# Substitutions in a minibinder against glutathione-specific gamma-glutamylcyclotransferase

The target is glutathione-specific gamma-glutamylcyclotransferase from Alphaproteobacteria.

Target sequence: MDASQDLWIFGYGSLMWRPGFSYEESRPALLDGWHRELCVYSHHWRGTAESPGLVLGLDKGGTCRGVAFRVAPTEAAGVRAYLHEREMRGSVYLELTEKIVFSDRTDAMALAYVSDAAHPQYAGALTREDRLKIIENSHGEGGPNRDYVINTVLHLRQLGVHDAELEWLHERLGGEKFNDQMAGI

Starting binder sequence: QDLFSEEDREDVKFLFKFHQKLRKALKLEEAGVEDEDEYFDFTDEEVERFFEIMAKDFALSPEFLELLKNFKNYSKKELLDLIKFFFSEYFRDF

The predicted pose of the binder on its target:
């Protein structure tokens, strides 16, 4: 990225509702080439080493609806350092620069943190049924894995994002079914 | 436009500063500073607010909620380790 230009940062998970860094603007955005998935093993927070849980990552392929944050050039180094330190235990993500598209169909290049398919914590060979079984049965120091998934779905809904795979899981974890009648039909 | 309320933006500003304090504390600890008062530079109010923000945004276990009620009884080292763990595990997704 050009050091004289604003930095865009793409969030697909907790960053979307809790960025934790200073930014000038936030916008809904579509990331090209990556999709949101429960594709990262959690060995401490939402599971154990013996019975790991699952947390979100960006997996290769498709697209992802998320939030992009615009950061002024003078703040960029500090924000990138902050984001790097959010991964203080194990490095399961790669920092890439990828294309995002806004609702007005303009585009930008943004930092995205994608799952490293070569990392031992990458959970890429799971069916949706495999994921459900893990999430139903795992808990870590932060609580049950199911609570992480339910909470994630509720935040995504609040931001107007429908994620079909997470909604499928949410329903089977005892969550309220997604109601698509937003305009009061 | 911005997707976040003014209250949410104030929480974001707080978390950014809080994390900068965490970075400083961890650097001092890694450099071998053993005196907790020297590296742990968080007030009780800052710790309480951090956990209130986390409770607002995340489904927390009963064990963690009990921690929030009793954080003042923990050593500064224990609190630093918990804050570090929370940032490294709870915010693992982006």
């Amino acid at each position: 990225m050009d050091a004289s230009q604003d930095l865009w940062i793409f969030g697909y998970g907790s960053l979307m509702w809790r960025p934790g860094f200073s930014y000038e603007e936030s916008r809904p955005a579509l990331l090209d080439g990556w999709h949101r998935e429960l594709c990262v093993y959690s060995h401490h927070w939402r599971g154990t080493a013996e019975s790991p849980g699952l947390v979100l990552g960006l997996d290769k392929g498709g697209t992802c609806r998320g939030v992009a944050f615009r950061v002024a050039p003078t703040e960029a180094a500090g924000v990138r350092a902050y984001l790097h330190e959010r991964e203080m235990r194990g490095s399961v993500y790669l920092e890439l620069t990828e294309k995002i598209v806004f609702s007005d169909r303009t585009d930008a290049m943004a930092l995205a943190y994608v799952s490293d398919a070569a990392h031992p914590q990458y959970a890429g060979a799971l069916t949706r049924e495999d994921r459900l079984k893990i999430i139903e049965n795992s808990h870590g120091e932060g609580g049950p894995n199911r609570d992480y998934v339910i909470n994630t779905v509720l935040h995504l809904r609040q931001l107007g994002v429908h994620d079909a795979e997470l909604e499928w899981l949410h329903e089977r974890l005892g969550g309220e079914k997604f109601n698509d009648q937003m305009a009061g039909i | 436009q911005d997707l976040f309320s003014e209250e949410d933006r104030e929480d974001v500003k707080f978390l950014f500063k809080f994390h900068q304090k965490l970075r400083k504390a961890l650097k001092l600890e890694e450099a071998g500073v053993e005196d907790e008062d020297e590296y742990f530079d968080f007030t009780d109010e800052e710790v309480e607010r951090f956990f209130e923000i986390m409770a607002k945004d995340f489904a927390l276990s009963p064990e963690f909620l009990e921690l929030l009620k009793n954080f003042k009884n923990y050593s500064k080292k224990e609190l630093l380790d918990l804050i570090k763990f929370f940032f490294s595990e709870y915010f693992r997704d982006f």

Every structure and binding outcome here is computed, not measured.

## Step 1: I53T

Against the reference (the best design so far, initially the starting binder), I53T loses on predicted affinity. Ile53, in binder helix 2, rests against target Arg18, whereas the threonine variant cannot be placed reliably. A smaller, more polar side chain may support the arginine's aliphatic stem less well.

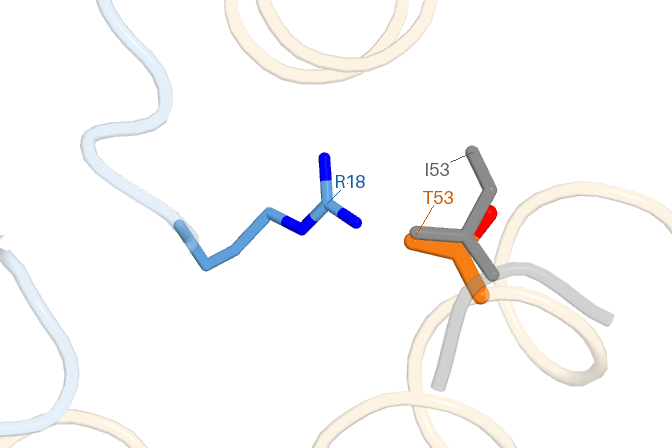
I53T beside target Arg18, with the old side chain gray, the new one orange and the target blue. In every panel, a dashed line is a polar contact in that particular model; the text goes by what most predictions agree on, which may be fewer bonds.

## Step 2: R92P

Basically, R92P pushes predicted binding downward. Arg92, in the binder's C-terminal tail, hydrogen-bonds through its backbone to target Tyr93. With proline the binding arrangement becomes uncertain, perhaps because its ring restricts that backbone.

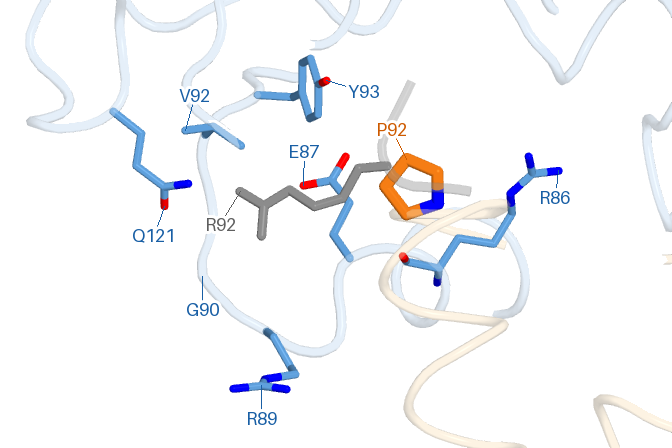
R92P laid onto the reference pose, near target Glu87, Arg89 and Tyr93.

## Step 3: A59K, F86W and F94L

Compared with the reference, A59K, F86W and F94L together are predicted to bind far worse. The binder's loop residue Ala59 touches target Asp147 and Asn151, its Phe86 meets target Trp45, and its terminal Phe94 nestles among target Tyr12, Leu15, Leu83 and Tyr113. The variant yields no dependable pose, and blame cannot be divided.

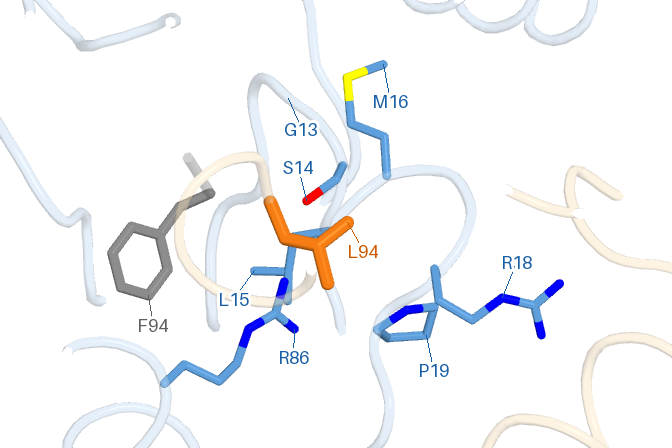
F94L laid onto the reference pose, near target Gly13, Leu15 and Arg86.

## Step 4: R92K

Here is the call for R92K: predicted binding is down. Lysine keeps the positive charge and could, in principle, keep the backbone bond to target Tyr93, yet no reliable pose emerges. The contacts do not explain this loss.

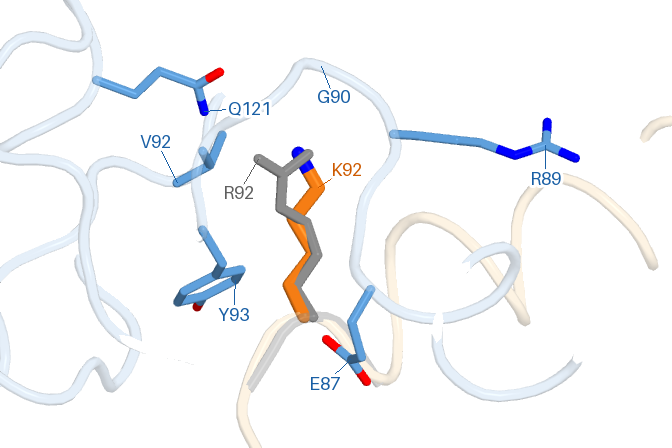
R92K near target Glu87, Arg89 and Tyr93.

## Step 5: R23Q, Y90K and D93G

The expectation is that R23Q, Y90K and D93G leave binding about unchanged, so the reference stays. Binder position 23 gives up its salt bridge to target Glu85, and position 90 trades target Trp45 for Arg18. Glycine at binder position 93 loses hydrogen bonds to target Ser14 and Tyr148. These polar contacts seem dispensable, unless the substitutions offset one another.

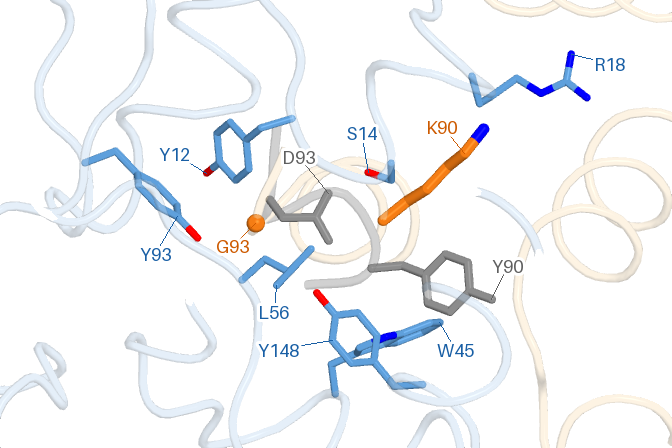
D93G and Y90K with target Ser14, Arg18, Trp45 and Tyr148.

## Step 6: Q1I, F91E and R92N

Against the reference, the Q1I, F91E and R92N variant ties on predicted affinity and is set aside. Binder Ile1 gains a backbone hydrogen bond to target Ser26, while binder Glu91 keeps target Arg86 but loses Arg18. Binder Asn92 preserves the bond to target Tyr93 and reaches Val55, so arginine is not essential there in this combination.

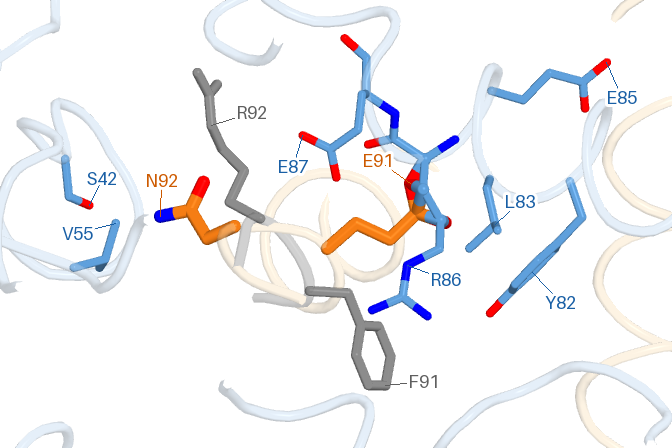
F91E and R92N near target Val55, Arg86 and Glu87.

## Step 7: A59W

Basically, A59W leaves predicted binding where it is and is not kept. Like alanine, tryptophan lies against target Asp147 and Asn151, while the backbone bond to target Arg46 passes to binder Phe58. Extra bulk appears tolerated but unrewarded.

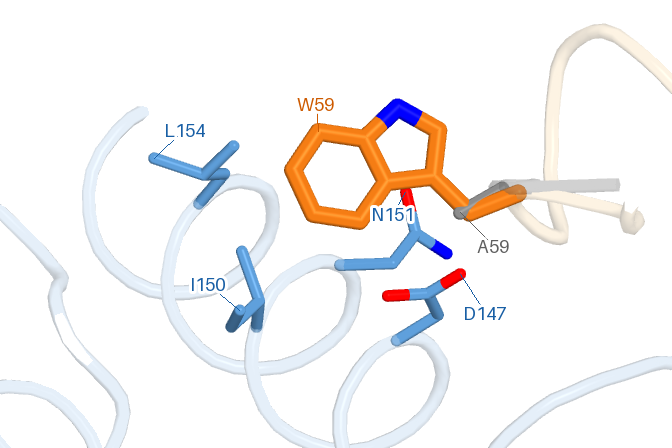
A59W beside target Asp147, Asn151 and Leu154.

## Step 8: V12N

Compared with the reference, V12N is predicted to bind far better, and this variant becomes the new reference. In binder helix 1, Val12 simply leans on the target loop at Pro19, Gly20 and Phe21. Asparagine still touches target Pro19 and Gly20 but adds hydrogen bonds to Arg18 and the Gly20 backbone. Pairing its amide with these polar groups plausibly drives the gain. Elsewhere, binder Phe16 picks up target Gly78 and Val79, although binder Asp11 loses its salt bridge to target Arg18.

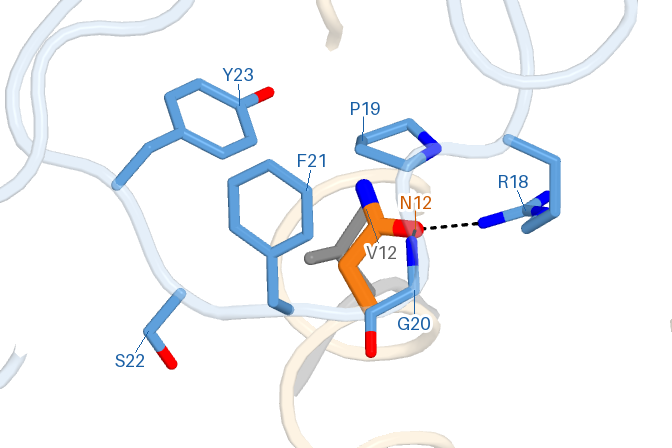
V12N beside target Arg18, Pro19, Gly20 and Phe21.

## Step 9: D8E, I53N and D93M

The call for D8E, I53N and D93M is that predicted binding falls. Lengthening binder Asp8 costs its salt bridge to target Arg18, and binder Asn53 hydrogen-bonds to that arginine in place of packing. Binder Met93 exchanges hydrogen bonds for packing against target Trp45 and Tyr148. Position 53 is a suspect, given step 1, but nothing isolates it.

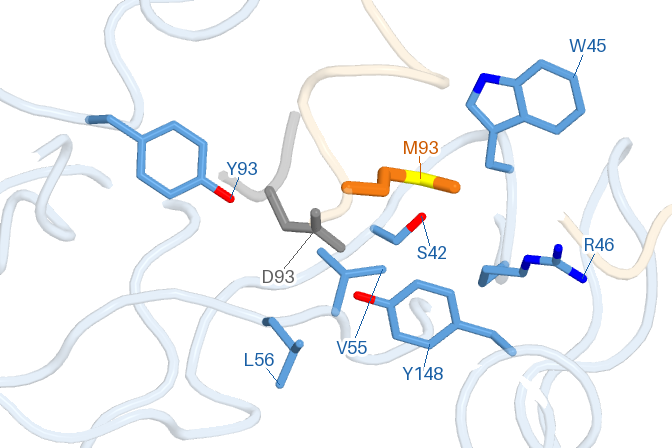
D93M among target Trp45, Leu56 and Tyr148.

## Step 10: K13N, D57H and S61T

The expectation is that K13N, D57H and S61T weaken binding greatly. Binder Asn13 gains a hydrogen bond to target Ser22, but binder Thr61 lacks serine's backbone bond to target Gly142. Replacing Asp57 in binder helix 2 removes a salt bridge to target Arg18 and backbone bonds to Trp17, Asn151 and His155. That network may matter, though its share is unknown.

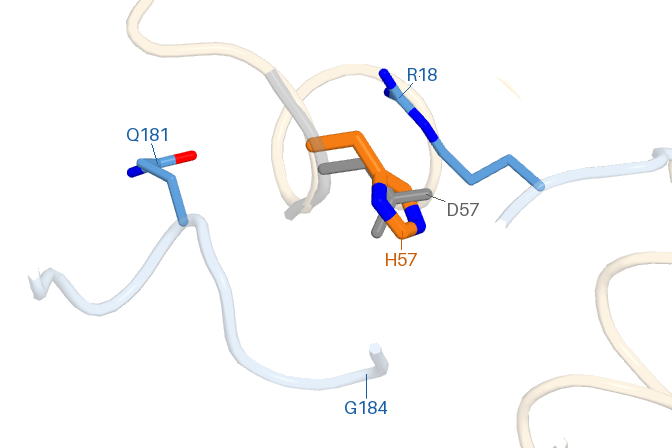
D57H near target Arg18, with the old binder laid onto the new pose.

## Step 11: F94I

Against the reference, F94I ties on predicted affinity, so phenylalanine stays. Isoleucine retains backbone bonds to target Tyr12 and Gly13 and contact with Leu15 and Tyr113, while giving up Leu83 and Tyr93 for Arg86 and Glu87. An aromatic ring seems optional here.

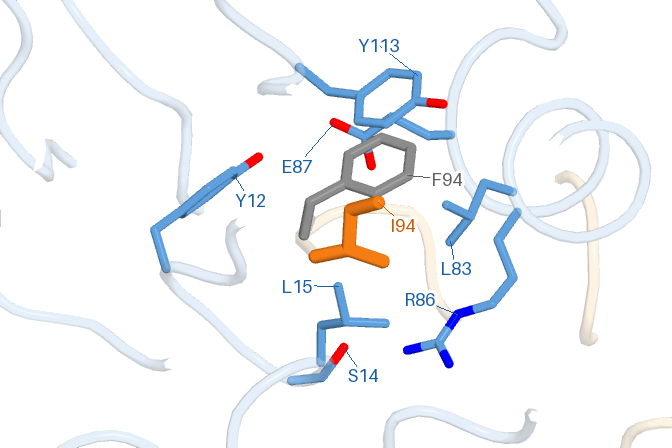
F94I among target Tyr12, Leu15, Leu83 and Tyr113.

## Step 12: N12L, F87R and D93E

Basically, N12L, F87R and D93E push predicted binding sharply downward, leaving no trustworthy pose. Leucine cannot make the side-chain hydrogen bonds of binder Asn12, a likely cost given step 8. However, binder Phe87, which only grazes the target, also becomes charged, and binder Asp93 grows longer beside target Ser14.

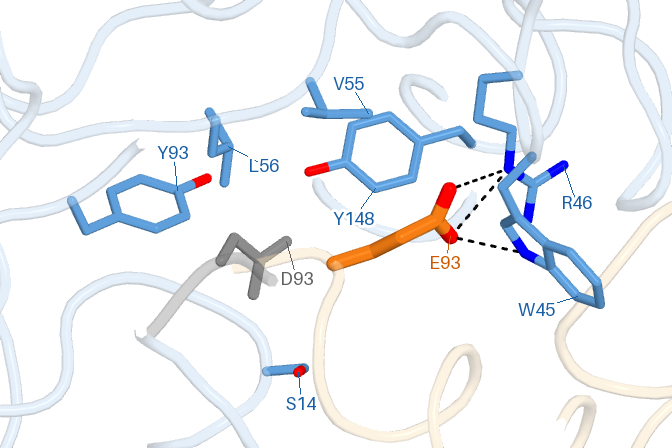
D93E near target Ser14, Leu56 and Tyr148.

## Step 13: N12Q, S61Y and F86W

Compared with the reference, N12Q, S61Y and F86W are predicted to bind far worse. Binder Gln12 still bonds to the target Gly20 backbone but no longer to Arg18, suggesting that the amide's reach matters. Binder positions 61 and 86 also release target Gly142 and Trp45, respectively, so the damage may be shared.

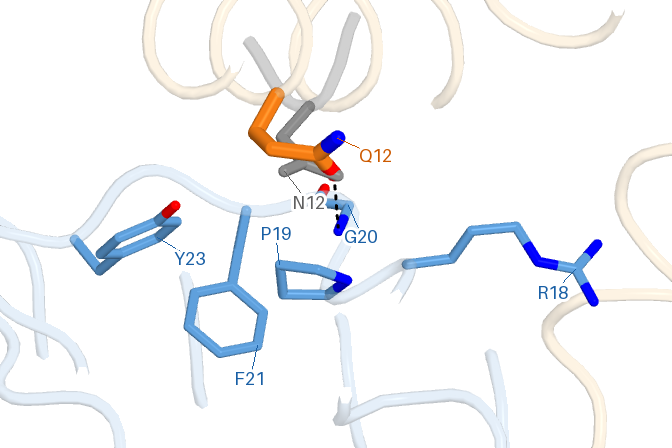
N12Q beside target Arg18, Gly20 and Tyr23.

## Step 14: F4Y, H19F and A59R

Here is the call for F4Y, H19F and A59R: predicted binding is down. Binder Tyr4 gains a hydrogen bond to the target Met16 backbone but loses phenylalanine's packing with Trp17, Pro19 and Tyr23. Binder Phe19 keeps target Tyr82, while binder Arg59 leaves target Asp147 and Asn151 for Leu154. The whole pose shifts, obscuring individual effects.

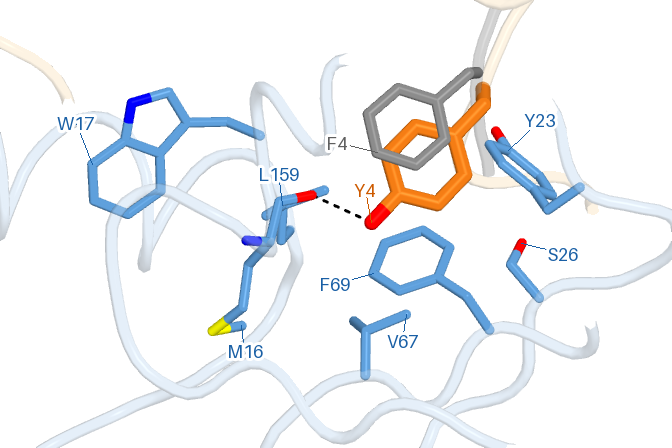
F4Y among target Met16, Trp17, Tyr23 and Phe69.

## Step 15: L15I, L67K and F91D

The expectation is that L15I, L67K and F91D strengthen binding, and all are carried forward. Binder Ile15 keeps leucine's contacts with target Arg18 and Gly20. Binder position 67, previously without a steady partner, now brushes target Glu141, and binder Asp91 lets go of target Arg86. These contacts hardly explain the gain. It may be indirect, since binder Phe58 now meets target Arg18 and binder Phe94 regains target Glu87.

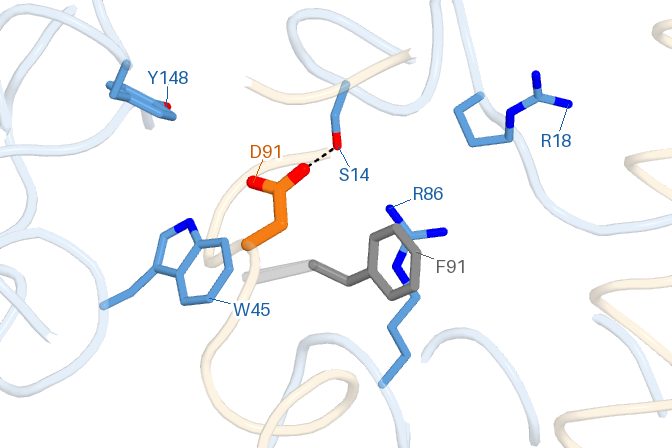
F91D near target Ser14, Trp45 and Arg86.

## The resulting design

The overall best carries V12N, L15I, L67K and F91D. It has a confidently modelled interface and is predicted to bind far better than the start.

Final sequence: QDLFSEEDREDNKFIFKFHQKLRKALKLEEAGVEDEDEYFDFTDEEVERFFEIMAKDFALSPEFLEKLKNFKNYSKKELLDLIKFFFSEYDRDF

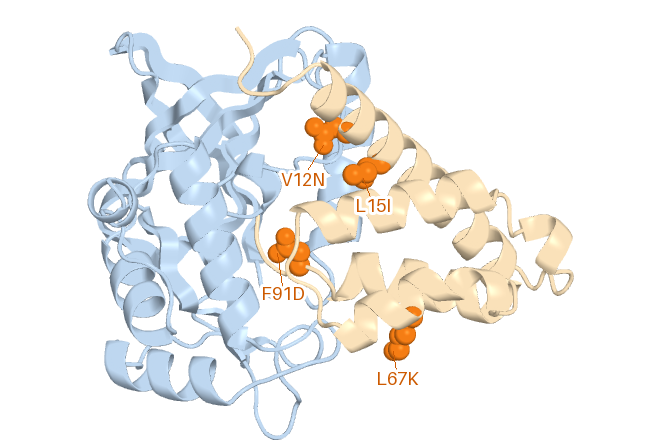
The final complex, with the target pale blue, the binder pale orange and substituted side chains as orange spheres.

## What this target wants

The predictions most clearly favor a short amide, asparagine, at binder position 12, bonding to target Arg18 and Gly20. Around that arginine they favor hydrophobic binder Ile53 and, on evidence from combined substitutions, acidic Asp8 and Asp57.

The favored design also uses aromatic packing: binder Phe4 against target Trp17 and Tyr23, binder Phe16 against target Tyr82, and binder Phe85 and Phe86 against target Trp45. Binder position 94 accepts phenylalanine or isoleucine, while Ile15, Lys67 and Asp91 are supported only as a set.

In the binder, the predictions advise against threonine at 53 and proline or lysine at 92. Leucine or glutamine at 12, positive charge at 59, tryptophan at 86 and longer side chains at 93 also warrant caution, though each appears only alongside other substitutions.